Biochemist: The target is the replicative DNA helicase of Bacteroides, possibly a single domain of it: MSEIINPQDAELEEIILGSCLIESKAITLIADILRPEAFYNEKNLEIYATLQSMYRNGQKIDIITVKEELARRGKLEFIGGPYTLAHISGV

The starting design is a 79-residue minibinder: QSLKKEFRKLSRSERWKKALENYKRFKKNFKFIQKYRKKKEEEDDEDEEEDEEEIEEAEETIAEILYELVALFLAQRNQ

This is the structural model for those sequences.
């Protein structure tokens, strides 16, 4: 049962992440109200946690910098590689 | 926070429809801002302010849309 995912819930998670990847200001607005633990998908949770960390550290956020930061954290393969970020940004 | 409570009253399908509409609005406003910034970089002589007020409004609209999207997301999680 836990593996049965409502497609609308998964897409909503990607919408949130896509907003942050497309517009770097997005994370600055929502970081205080949205915790990584709210994400159902563990890959999406890691991406959002990385975004929050980058924001807190004053790092520029775009697809390239997020990819590089995930790689530095040893998490890029865990989330599915660079393709995952391209997919999320396209939604 | 009270927005999240309002969204909990909606059905799952209703929250999804509202999220999709909000995301369409987000992308529309973002494309407007991107077009303005690209135009400004390419011309450099465009110091006119005819679009600055509209850009500020688009940025405020994006912020409102993001807060709504997060509220919808959190409401969905608490069903």

Where do they meet?

Structural biologist: The structures, and every verdict on whether binding rises, falls or holds, are computed rather than measured. The binder's second and third helices lie against a mostly helical site. The target offers a hydrophobic surface, including L12, I15, I22, L29, I30, I33 and L34, alongside acidic D9, E11 and E23. The binder covers it with W16, Y23, F26 and F30 from helix 2, and L66, Y67, L69, V70 and F73 from helix 3.

Biochemist: Each step is compared with the parent, the best design so far. What do the binder replacements A19N and L72E do?

Structural biologist: The pair ranks lower. A19 in helix 2 and L72 in helix 3 both graze the target's L12, and the variant cannot be placed reliably. Polar groups may be unwelcome beside that leucine, though neither replacement can be singled out.

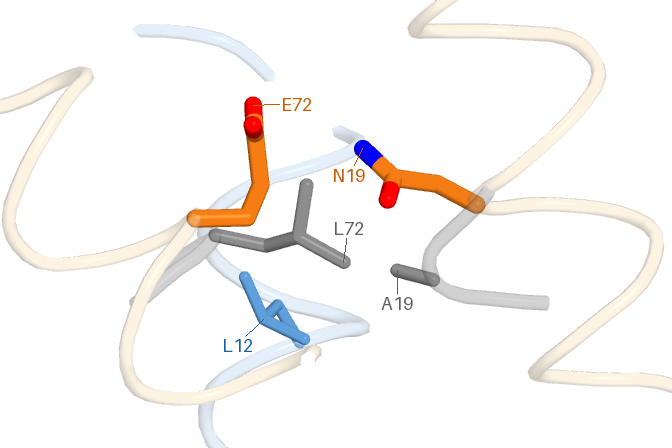
A19N and L72E near target L12, with old side chains gray, new ones orange and target residues blue. In every panel, a dashed line is a polar contact in that particular model; the discussion ignores those that don't recur across predictions.

Biochemist: What about K27Y, in helix 2?

Structural biologist: It comes out behind in the prediction. The lysine hydrogen-bonds to the backbone of target V91, and with tyrosine no dependable binding mode emerges. A rigid ring probably cannot stand in for that flexible donor.

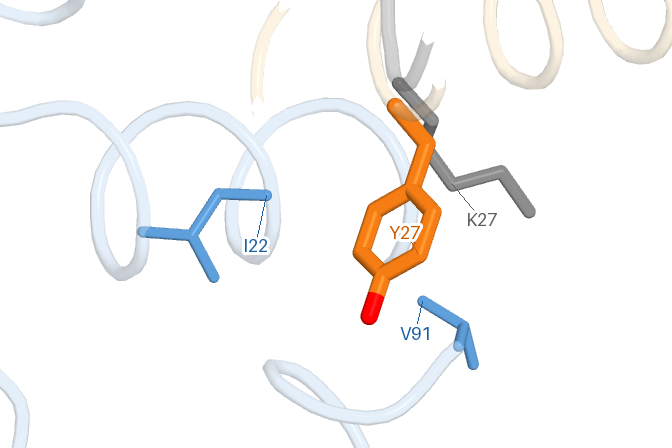
K27Y with target I22 and V91.

Biochemist: And L69N with F73L, in helix 3?

Structural biologist: They rank about level, so the parent stays. Position 69 shifts from target I15 to L12. F73 spans the target's L12, E13, L34, A38 and F39, whereas leucine reaches only L12 and I16. Binder W16 loses some packing, but L66 gains target L29 and I30, which may compensate.

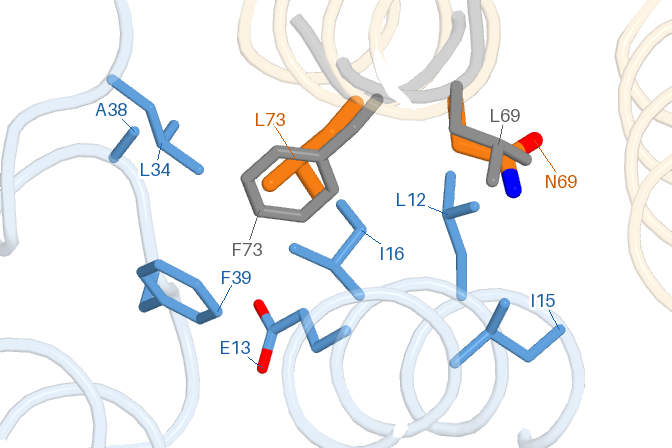
F73L and L69N among target L12, I15, I16, L34 and F39.

Biochemist: How do F30K and L66R fare?

Structural biologist: They rank far lower. In the parent, F30 rests against target I22 and E23, and L66 against A26. The variant has no trustworthy placement, so I can only infer that burying charges at these packing positions is costly.

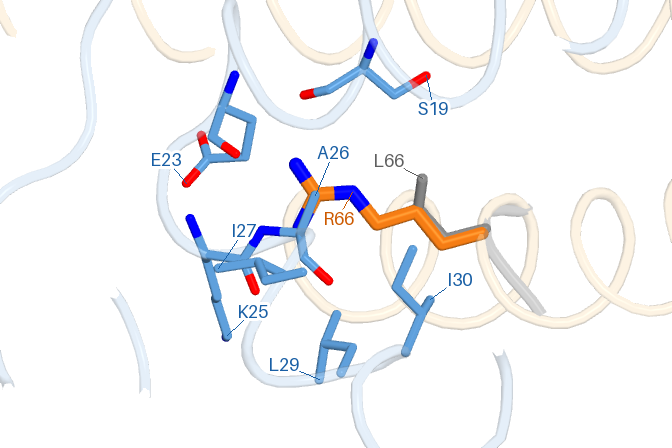
L66R, overlaid on the parent's pose, near target A26, L29 and I30.

Biochemist: What happens with A19K alone?

Structural biologist: This step ranks lower. Alanine just brushes target L12, and lysine leaves the complex uncertain. Together with the earlier asparagine variant, that suggests a preference for something small and nonpolar here.

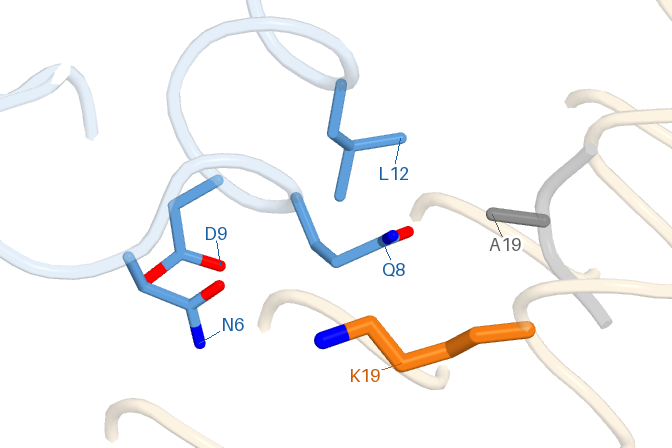
A19K with target Q8, D9 and L12.

Biochemist: And E59T with Y67Q, both in helix 3?

Structural biologist: The prediction puts them behind. Y67 lies against target L29 and I33 and hydrogen-bonds to the L29 backbone, while glutamine hardly reaches L29. Threonine also drops E59's faint contact with target K25. Losing the ring seems the likelier cause, but it is not isolated.

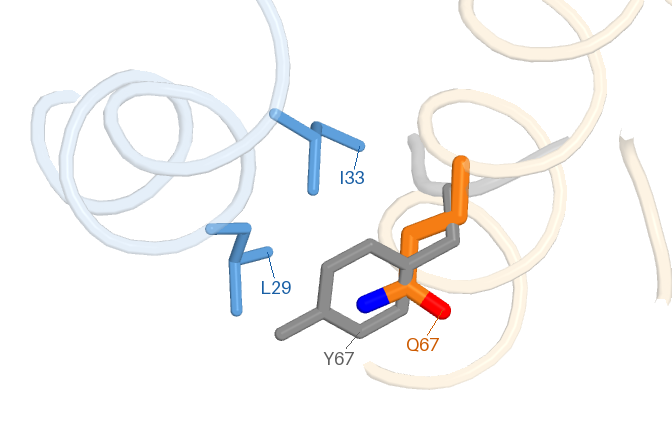
Y67Q beside target L29 and I33.

Biochemist: What comes of F26Y with L74K?

Structural biologist: That combination ranks lower. F26 sits against target S19 and E23, and L74, in helix 3, skims target I33, L34 and A38. Lysine may suit that nonpolar patch poorly, but without a reliable model of the variant, either replacement could be responsible.

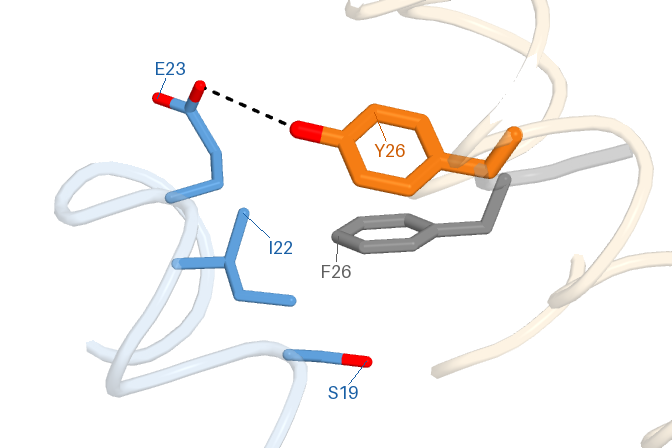
F26Y with target S19, I22 and E23.

Biochemist: How does Y23R compare?

Structural biologist: It roughly ties, and is not kept. Arginine preserves the tyrosine's packing against target I15 and V91 and adds a hydrogen bond to the V91 backbone. Binder Y67 meanwhile loses its bond to target L29, perhaps cancelling the gain.

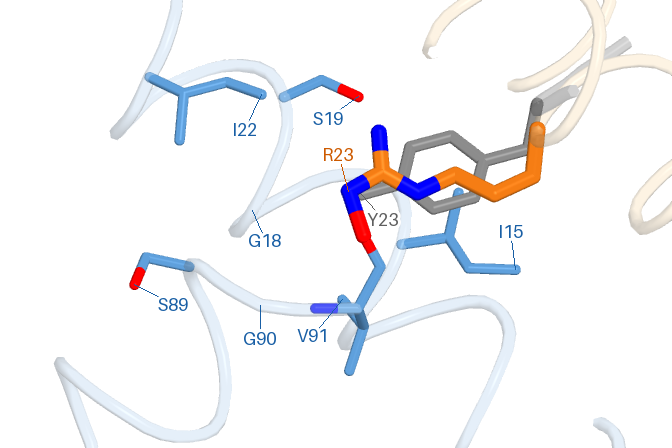
Y23R near target I15, G90 and V91.

Biochemist: And Y23N together with D44G?

Structural biologist: This pair comes out ahead and becomes the parent. Asparagine still touches target I15 and hydrogen-bonds to the V91 backbone, while binder K27 gains a bond to the backbone of target G90. A compact polar residue may suit that loop's accessible backbone. Position 44, in a binder loop, makes no lasting target contact either way, though glycine could contribute indirectly.

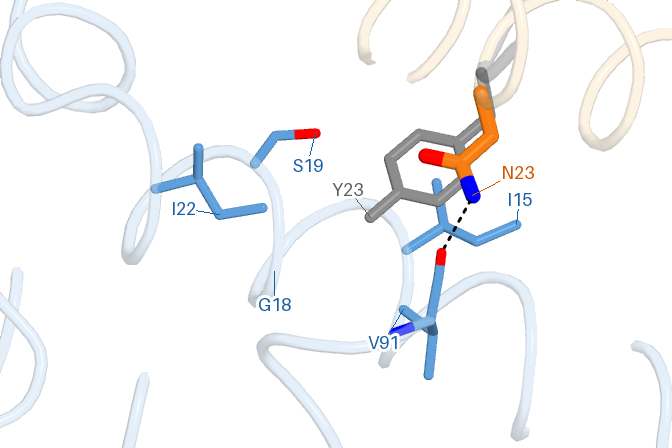
Y23N near target I15, S19 and V91.

Biochemist: What does F30V do on that parent?

Structural biologist: It ranks higher and is carried forward. Valine keeps the contacts with target I22 and E23. Binder Q34 now hydrogen-bonds to the I22 backbone and L66 meets target L29, although K27 lets go of G90. The smaller hydrophobic side chain may let its neighbours settle closer.

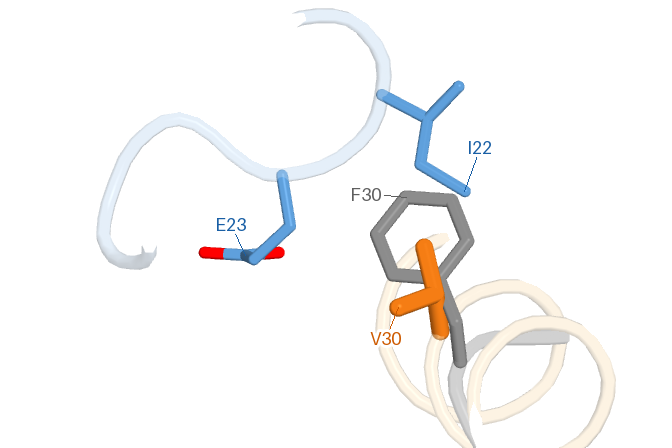
F30V against target I22 and E23.

Biochemist: What about E59L with L72V?

Structural biologist: They fall behind the parent. Leucine loses E59's light touch on target K25, and valine grazes target L12 much as L72 does. Binder A63 gains packing with target L29, but Q76 loses its hydrogen bond to target D9. That loss might matter, since the replaced residues' own contacts explain little.

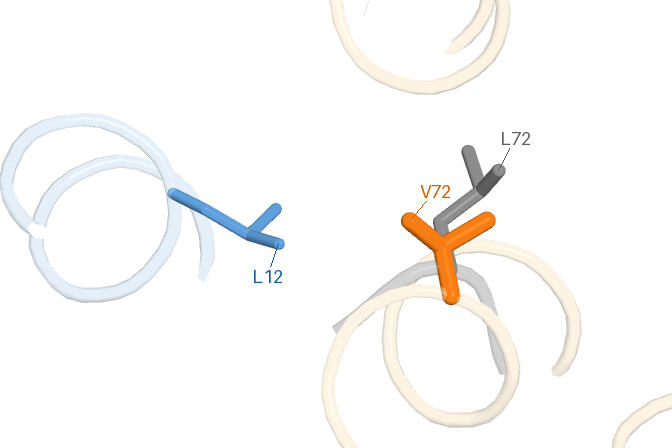
L72V beside target L12.

Biochemist: And W16K, in helix 2?

Structural biologist: The ranking is essentially unchanged, and W16 stays. Tryptophan covers target Q8, E11, L12 and I15, whereas lysine keeps Q8 and forms a salt bridge with E11. At this acidic spot, charge pairing apparently makes up for lost packing.

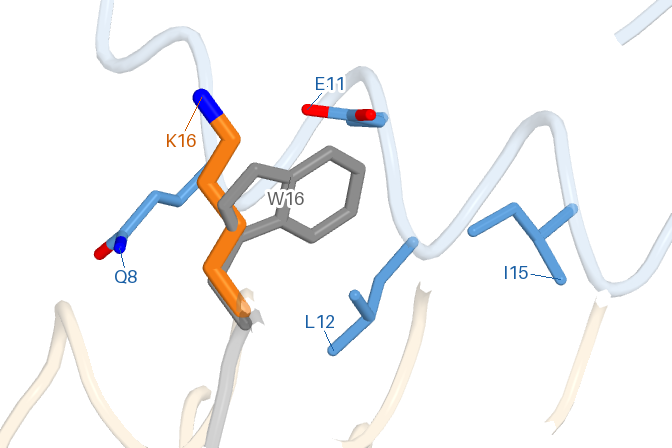
W16K with target Q8, E11, L12 and I15.

Biochemist: Where do V30L and R77I land?

Structural biologist: Lower than the parent. Leucine touches target I22 and E23 just as valine does, but binder L66 loses target L29 and I30, and R37 ends up near the like-charged target K25. In helix 3, isoleucine retains R77's packing against target A38 but not its backbone hydrogen bond. Added bulk at 30, the missing bond, or both could explain it.

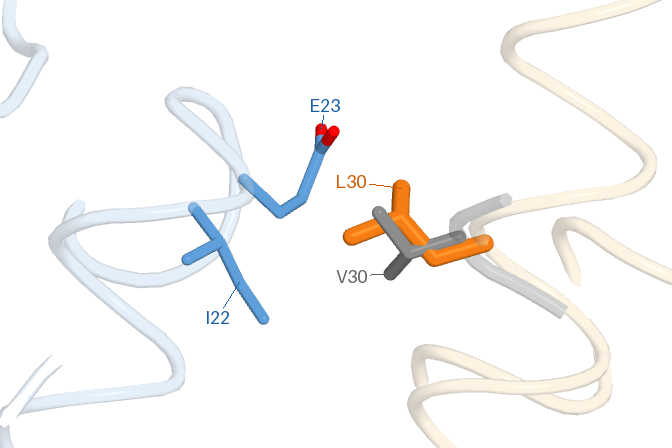
V30L against target I22 and E23.

Biochemist: What about R37K, in helix 2?

Structural biologist: It comes out about even, so arginine remains. R37 forms a salt bridge with target E23, while lysine makes no persistent contact. That bridge seems to add little to predicted binding, as is common for ion pairs exposed to water.

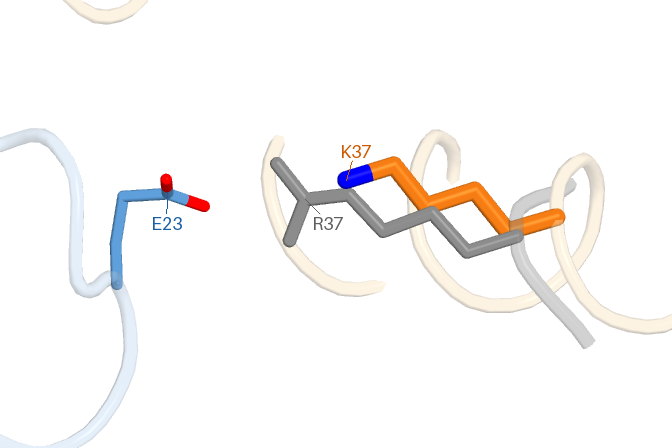
R37K near target E23.

Biochemist: How does L20R with F26Y turn out?

Structural biologist: It ranks higher, and both replacements enter the parent. L20, in helix 2, has no stable target contact, but arginine lies along target E11 and forms a salt bridge with it. Y26 keeps the packing against target S19 and I22, gives up E23, and hydrogen-bonds to the S19 backbone. Binder W16 trades target L12 and I15 for a hydrogen bond to E11. The credit cannot be divided, but tyrosine is evidently acceptable here. That casts suspicion on L74K in the earlier pairing, although the parent differs.

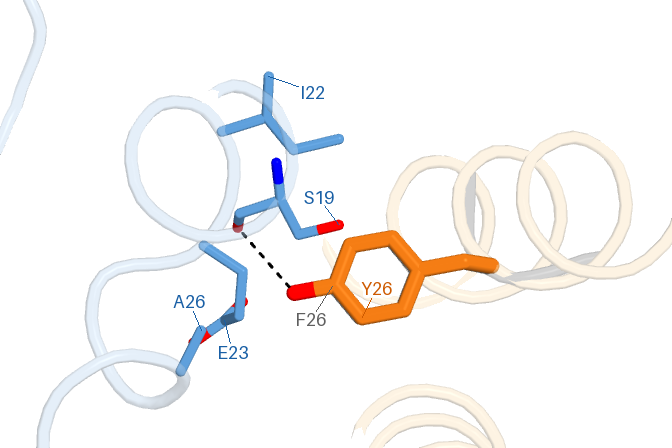
F26Y among target S19, I22, E23 and A26.

Biochemist: And I62E, in helix 3?

Structural biologist: It comes out behind. Isoleucine leans on target E23, and glutamate keeps that contact while bringing negative charges together. Repulsion is the likely cost, despite added contacts from binder K27 and Y67.

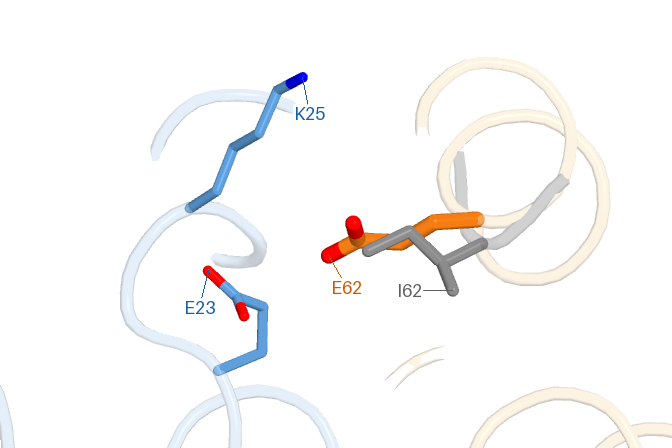
I62E near target E23 and K25.

Biochemist: What do K35R and L66I give?

Structural biologist: About the same rank, so neither is adopted. Position 35, in helix 2, has no consistent target contact with either residue. Isoleucine at 66 holds target A26 and L29 while losing I30, which suggests that a similar hydrophobic residue can serve there.

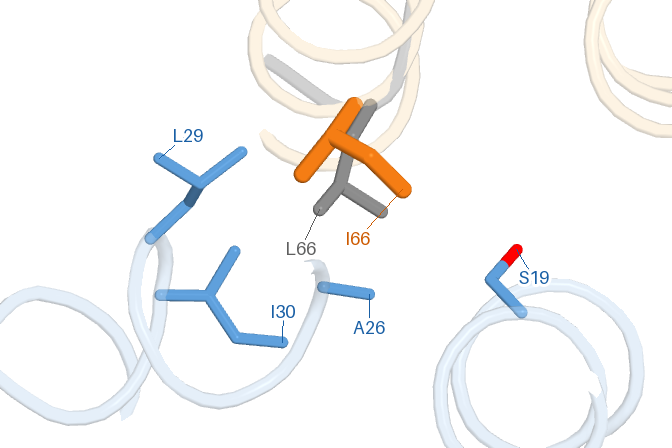
L66I with target A26, L29 and I30.

Biochemist: Which design is best overall?

Structural biologist: The one carrying L20R, Y23N, F26Y, V at position 30 and D44G. It ranks far higher than the start, with a confidently predicted interface. Its sequence is: QSLKKEFRKLSRSERWKKARENNKRYKKNVKFIQKYRKKKEEEGDEDEEEDEEEIEEAEETIAEILYELVALFLAQRNQ

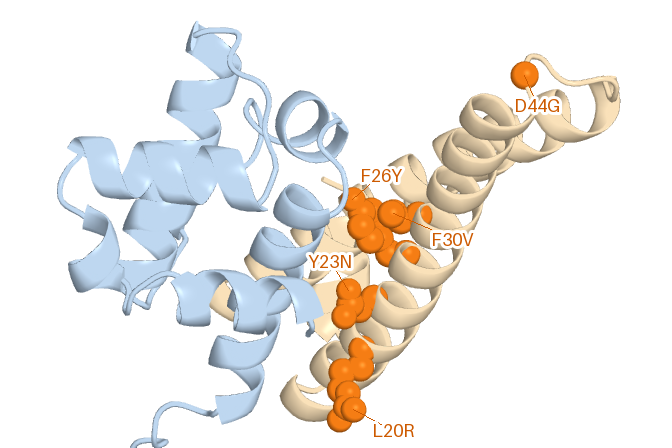
The whole final complex, with the target pale blue, the binder pale orange and side chains that differ from the start as orange spheres.

Biochemist: So what does this target want from a binder?

Structural biologist: The predictions favor a hydrophobic face on helix 3, with L66, Y67, L69, V70 and F73 covering the target's nonpolar surface. There is some latitude, since isoleucine at 66 and the L69N and F73L pair both appear in designs that hold level. At the end of that face, Q76 hydrogen-bonds to target D9 and R77 to the backbone of target A38.

On helix 2, they favor a small residue at 19, a compact hydrophobic one at 30, and side chains that can bond to the target's backbone: N23 and K27 to V91, Y26 to S19, and Q34 to I22. Arginines at 12 and 20 complement target D9 and E11, though the support for R20, N23 and Y26 comes from paired replacements.

They disfavor lysine at 19, tyrosine at 27 and glutamate at 62, beside target E23. Less certainly, because the replacements come in pairs, they also argue against charges at 30, 66 and 74, and against giving up the ring at 67 or the hydrogen bond at 77.